The starting design is a 68-residue minibinder of three helices, modelled lying across the strands and adjoining loops of a bacterial single-stranded DNA-binding protein.

Target sequence: MSRSLNKVTLIGNLGADPEIRTTPNGSKVAQFSLATGRQWTSASGEKQEKTEWHKCVAWNAKGRGTGLADVIERYVKKGDKLYVEGEIQYRQYEDKDKQTRYVTEINVREILLLGGGKGGDGGFESARPAKAASGKGGDAGFSDFPEAMDGDDDLPF

Starting binder sequence: GGGEEESEDAERMRIMLEFFLDTLRQFVAEGDLKTFEDFAEQQYPEEDLPLWVYEEYKKLLAAIRAKQ

Folding the sequences together gives this model.
């Protein structure tokens, strides 16, 4: 198969605090649901609204230093506005009747904190990007700094 | 737990389902029944849940309804 592209980008808010876990092989993972909304007018003239909840997962590599799950654990809370960039993945599981089901997740590669829940405290994060972190493959050091200072009134939610 | 011939995929899926339950627990603590129901149905229709998740989900649903 030739080269392909699998990329999704989202801007939304967290509906609940992220969950942080460490797997048996020592990998740290952060999971969160990112809410995006849309509004439209129905054929009857009524305003309609729908929230889509995106299953997001972000992994740390084993070892020390900055990782994406570490950044999420430390800086991301319910209500925060995030930019998320990642890949669509599908997983299988069995339901209670032993039928195969599929679920869609977003494997997060980058985040940017866009404010909303953090207020004006992001100065340290936005002013000192660790440029070397972008070359290390950990990803976490760049995802939140420049955008954490901005308000979230630019987006419909 | 036992039965760990499972691949890394099975472990990741288990973690994902546990996250679903933990998120519901946050909504139970807040008493937010509408968000609980909207989130749960969109994440996993009730009929699609594995048995161990379904049993815990039903307990959580009863708990949040009792807080109304």

The binder's first helix runs from the target's R91 and W59, past E19 and R21, to A16 and D17. Its second helix gathers around target W53, and the loop after it reaches target Y93, K96 and R101. Every structure here, like every gain, loss or neutral effect, is a computational estimate rather than a measurement. Each variant is built on, and compared with, the best design so far, called the incumbent.

Here's what Q43->D does to this binder: it lowers predicted affinity. In the second helix, Q43 hydrogen-bonds to the target's K55 and the backbone of W53. With aspartate, the binder cannot be placed reliably. An acid beside a lysine might look attractive, but the shorter side chain probably lacks the reach, and it has no amide to donate a hydrogen bond.

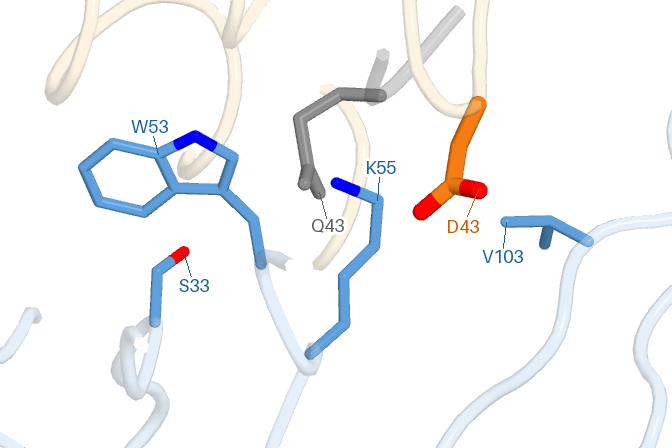
Q43->D is shown with the old side chain in gray, the new one in orange, and target residues S33, W53, K55 and V103 in blue. Throughout, dashed lines are the polar contacts of just the one model drawn; the text counts only contacts that most of the models share.

For predicted binding to the target, E18->Q is about neutral, so the incumbent stays. E18, in the first helix, forms a salt bridge with target R21. Glutamine gives up the charge but still rests against that arginine, while binder F19 trades target F32 for I20, R21 and V29. Either the bridge is worth little or the new packing offsets its loss.

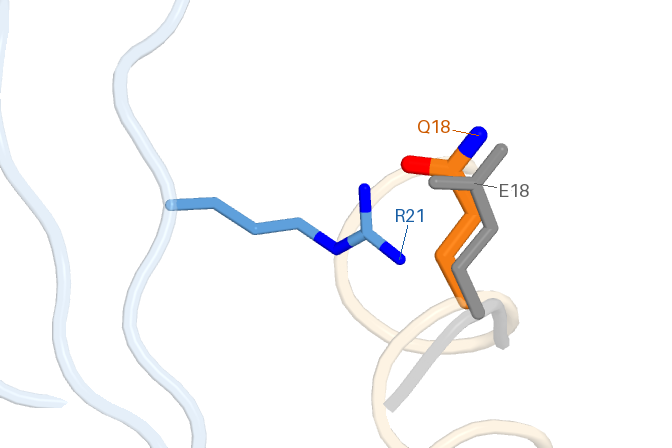
E18->Q is shown beside target R21.

After E30->D and Y44->V, the computed affinity is far lower. At the end of the first helix, E30 pairs with target K78, while Y44 in the loop lies against target K55, Y93 and V103. The variant has no dependable bound arrangement. Both replacements are shorter and may fall short of their partners, but their effects cannot be separated.

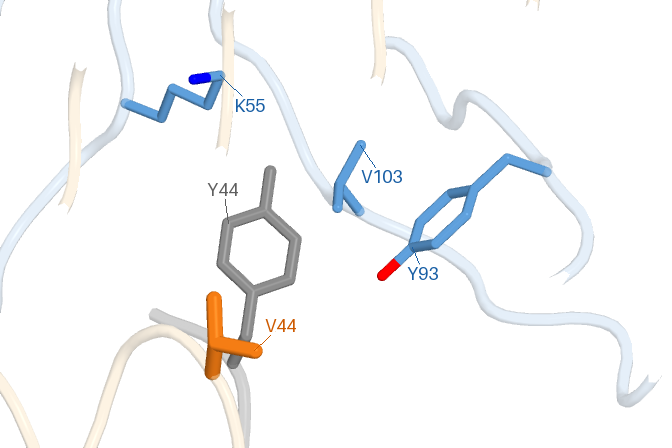
Y44->V is shown with target K55, Y93 and V103.

Predicted binding after P50->M: greatly reduced. P50 sits in the binder's loop against target Y93, and with methionine no convincing complex emerges. Proline restricts the backbone, so it plausibly holds the loop in shape for the neighbouring hydrogen bonds to target Y93 and K96, a job that a flexible side chain would not do.

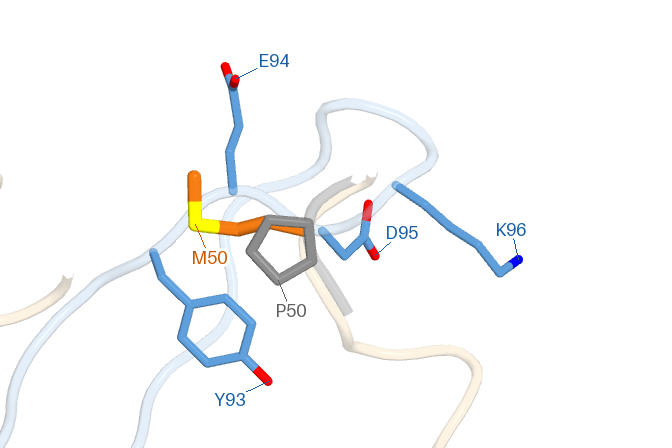
P50->M is shown with target Y93, E94, D95 and K96.

Here's what I15->H, F19->R and D48->N do together: they sharply lower expected affinity. In the incumbent's first helix, I15 touches target R21 and F19 covers target E19, Q31 and F32. In the loop, D48 forms a salt bridge with target R101. The variant's position is uncertain. Making the helix face polar could be responsible, as could removing the loop's charge.

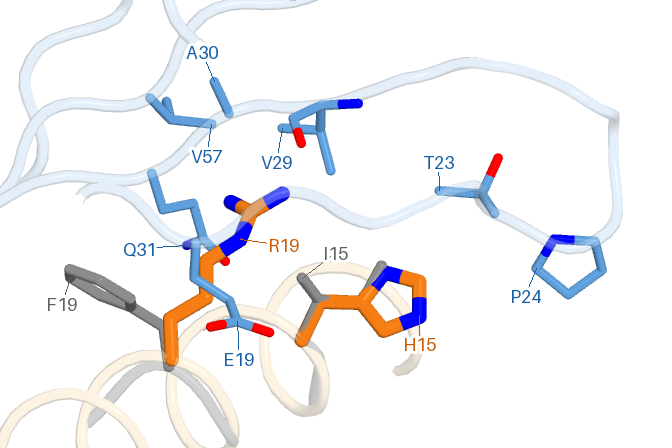
F19->R and I15->H are laid onto the incumbent's pose, near target E19, T23, P24, V29 and Q31.

For modelled binding, the pair E8->N and F39->Q is harmful. E8, in the first helix, only grazes target N25, and asparagine finds no lasting partner. F39, in the second, rests on target S33 and W53. Glutamine keeps the tryptophan contact and hydrogen-bonds to the serine, but binder Q43 loses its bond to the target W53 backbone. The new polar contact may be poor compensation for an aromatic ring.

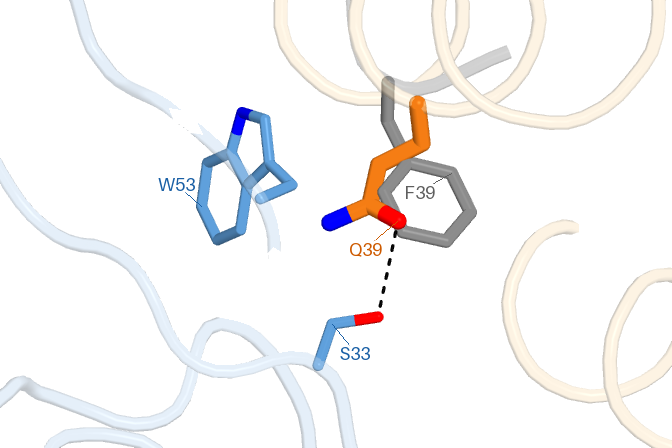
F39->Q is shown with target S33 and W53.

After R12->Y, I15->L and F19->M, the predicted affinity is higher, and this variant becomes the incumbent. All three lie in the first helix. R12 presses against target W59 and R91, bringing positive charges together; tyrosine keeps both contacts without that repulsion and hydrogen-bonds to target E105. Leucine maintains the contact with target R21, and methionine keeps target E19 and Q31 while exchanging F32 for R21. Nearby, binder Q26 gains a hydrogen bond to target E19, binder M16 moves from target V103 and E105 to V57, and binder E18 loses its salt bridge. The tyrosine offers the clearest rationale, but the gain belongs to the set.

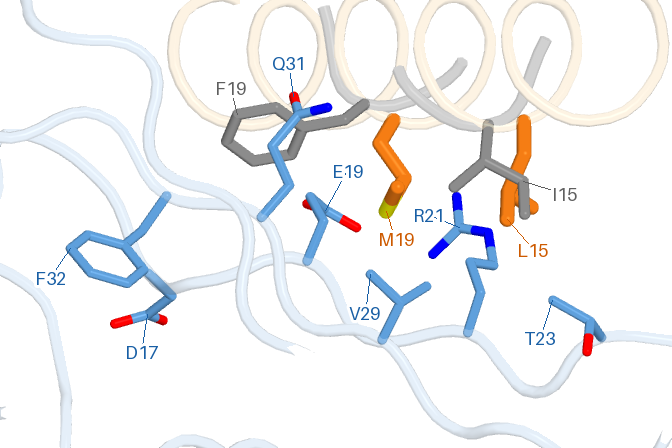
F19->M and I15->L are shown with target residues including E19, R21, V29, Q31 and F32.

Computed binding after M13->I, M16->N and L51->D: much weaker. In the first helix, M13 spans target R91, Y93 and V103, whereas isoleucine retains only Y93. Asparagine replaces M16's packing against target V57 with a backbone hydrogen bond to target Q31. In the third helix, D51 turns a contact with target K96 into a salt bridge. The binder shifts, and its Y12 leaves target W59, suggesting that the added polar bonds cannot replace the lost hydrophobic fit.

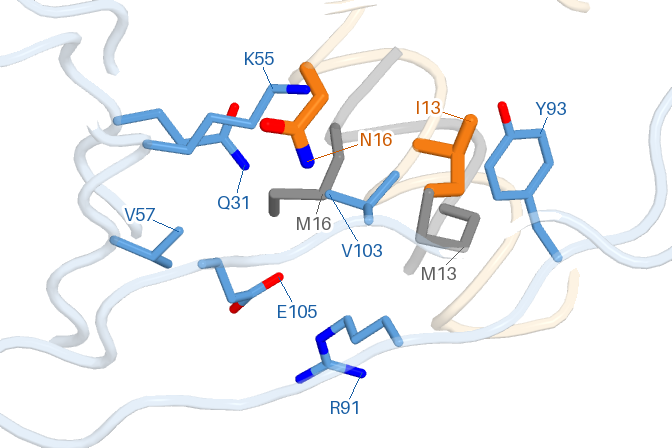
M13->I and M16->N are shown with target residues including Q31, V57, R91, Y93 and V103.

Here's what Y12->E, M19->I and F39->Y do to this binder: they lower predicted affinity substantially. The changes affect the packing at target W59, Q31 and W53 respectively, and leave no trustworthy model of the complex. Glutamate would remove a ring and put negative charge near target E105, though the branched isoleucine or the extra hydroxyl could also fit badly.

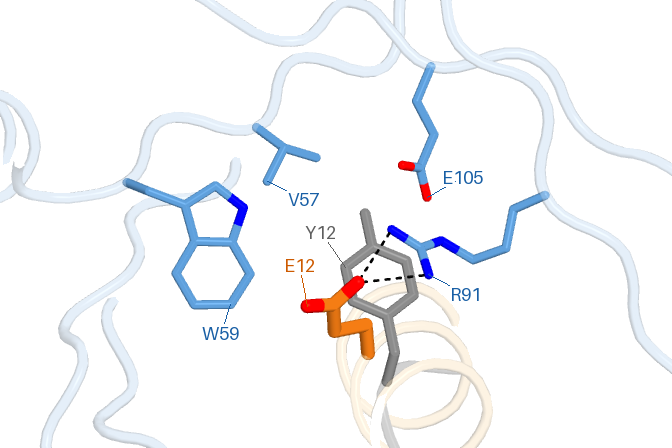
Y12->E is shown with target V57, W59, R91 and E105.

For predicted binding, D9->E is beneficial, and it is carried forward. In the design it replaces, D9 lies early in the first helix with no consistent hold on the target. Glutamate, one carbon longer, just brushes target R91 and Q92. Bringing a negative charge nearer that arginine may help, although such faint contacts do not fully explain the gain.

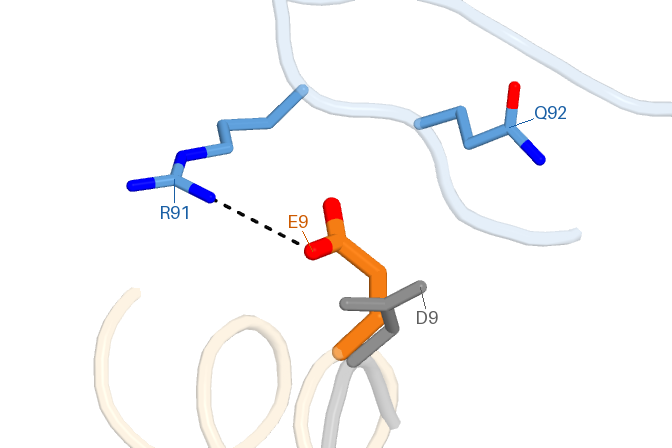
D9->E is shown with target R91 and Q92.

After L15->N, Q26->M and Y44->W, the expected affinity is much lower. Binder L15 leans on target R21 and T23, binder Q26 hydrogen-bonds to target E19 and the D17 backbone, and binder Y44 fits against target Y93 and V103. The variant settles into no clear position. Methionine cannot reproduce the glutamine's bonds, asparagine offers less nonpolar surface, and tryptophan may be too bulky; any could contribute.

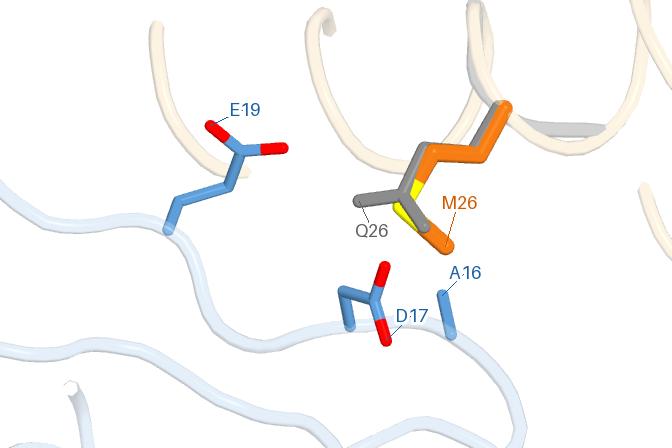
Q26->M is laid onto the incumbent's pose, beside target A16, D17 and E19.

Modelled binding after M19->E and Y54->E: strongly reduced. Binder M19 lies over target E19, R21 and Q31. Its replacement leaves the arginine and hydrogen-bonds to target S33, while binder D22 loses its salt bridge to target R21. In the third helix, E54 pairs with target K96, where tyrosine has no stable contact. Placing an acid against the target's E19 may cost more than these new bonds return.

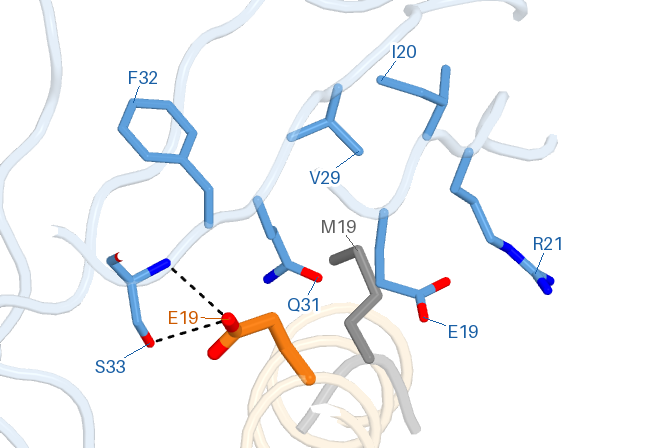
M19->E is shown with target residues including E19, R21, Q31, F32 and S33.

Here's what E9->R and T23->R do: they lower computed affinity by a wide margin. R9 loses the glutamate's light touch on target R91 and Q92, perhaps through charge repulsion. Further along the first helix, T23 scarcely reaches target A16 and E19, but arginine presses against target A16, Q31 and F32 and bonds to the Q31 backbone. Binder Q26 meanwhile loses target A16 and D17, so the larger side chain may displace a useful neighbour.

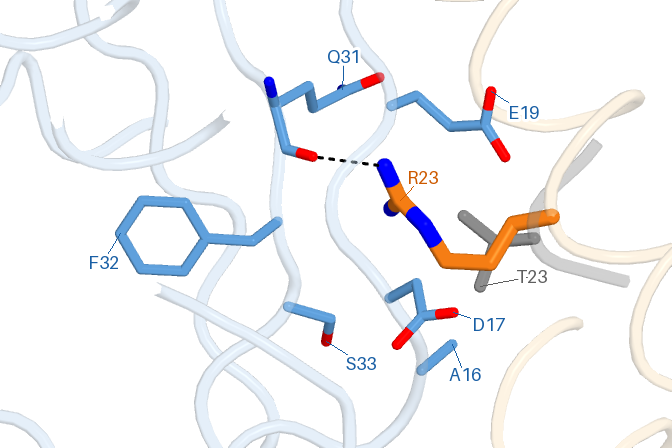
T23->R is shown with target A16, D17, E19, Q31, F32 and S33.

For predicted binding, the combination of D22->F, D48->R and L51->K is very harmful. Binder D22 and D48 form salt bridges with target R21 and R101 respectively, and binder L51 skims target K96. No reliable placement is found for the variant. Both bridges would be lost, and the new positive charges would face target R101 and K96, making electrostatics a plausible cause.

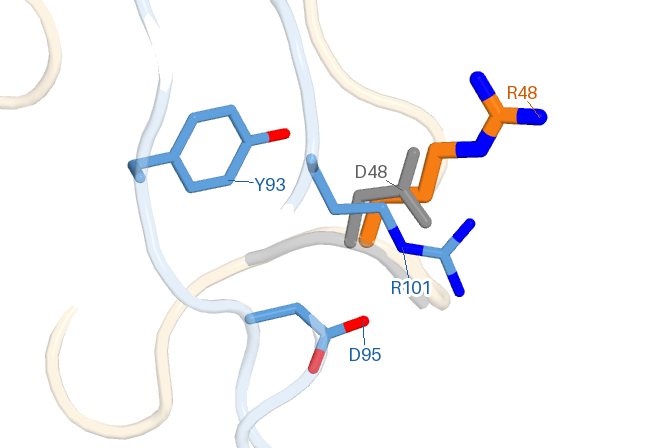
D48->R is shown with target Y93, D95 and R101.

After D22->G and R65->E, the modelled affinity is higher, and both changes enter the incumbent. In the first helix, D22 pairs with target R21 but also crowds the like-charged target E19. Glycine hardly touches that glutamate, and binder M19 gains packing against target V29. Relief of repulsion may outweigh the lost bridge. Position 65, in the third helix, makes no persistent contact before or after, but an effect through overall charge or folding remains possible.

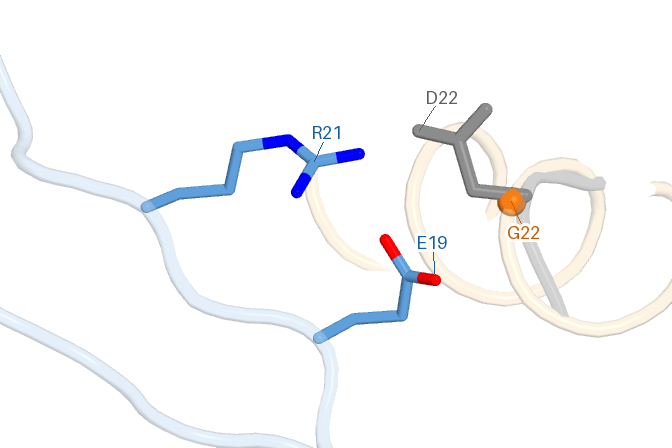
D22->G is shown with target E19 and R21.

Predicted binding after E18->W, Q26->R and P50->K: greatly reduced. Binder E18 has only a glancing contact with target R21, whereas binder Q26 bonds to target D17 and E19, and binder P50 rests on target Y93. The variant's complex is too uncertain to interpret. Losing the proline is a reasonable suspect given P50->M, but the other changes may add to the damage.

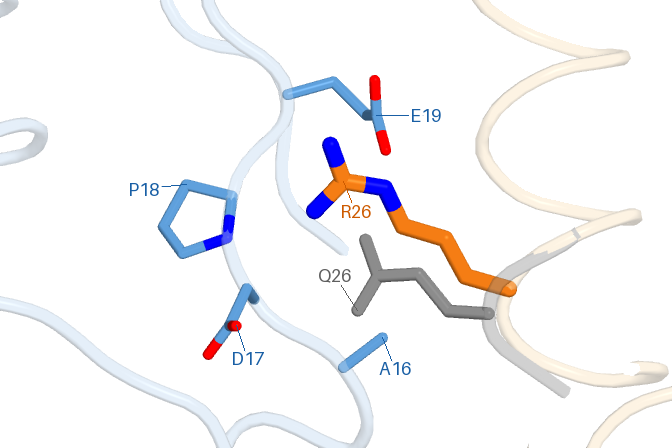
Q26->R is laid onto the incumbent's pose, beside target A16, D17, P18 and E19.

The best design overall carries D9->E, R12->Y, I15->L, F19->M, D22->G and R65->E. It is predicted to bind far better than the starting design, and its interface is modelled with confidence.

Final binder sequence: GGGEEESEEAEYMRLMLEMFLGTLRQFVAEGDLKTFEDFAEQQYPEEDLPLWVYEEYKKLLAAIEAKQ

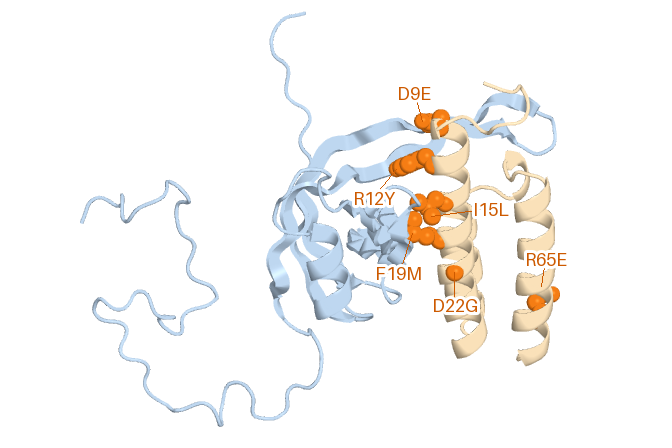
The whole final complex is shown with the target in pale blue, the binder in pale orange, and the side chains that differ from the start as orange spheres.

Against this target, the predictions favor a first helix with an uncharged, largely hydrophobic contact face. Tyrosine at binder position 12 meets target W59, R91 and E105, and methionines at 13 and 16 cover target Y93, V103 and V57. Leucine at 15 and methionine at 19 lie against target R21 and V29. Acids suit the two ends, where binder E9 and E30 form salt bridges with target R91 and K78 in the final model. Glutamine at 26 supplies hydrogen bonds to target D17 and E19, and the best design keeps small residues at 22 and 23.

Further along, the models favor keeping the binder's aromatic F39 against target W53, with the amides of Q42 and Q43 bonding to that strand's backbone. In the binder's loop, they favor the rings of Y44 and P50 against target Y93, an acid at 48 facing target R101, and a backbone positioned to bond with target K96.

The clearest changes to avoid are Q43->D and P50->M, each of which lowers predicted affinity alone. Variants with several changes also argue, less directly, against charges at binder positions 12 and 19, polar residues at 15, 16 and 39, arginine at 9, 23 or 48, and replacing Q26 or Y44. In these predictions, an extra salt bridge or hydrogen bond is no assurance of tighter binding when the surrounding fit is disturbed.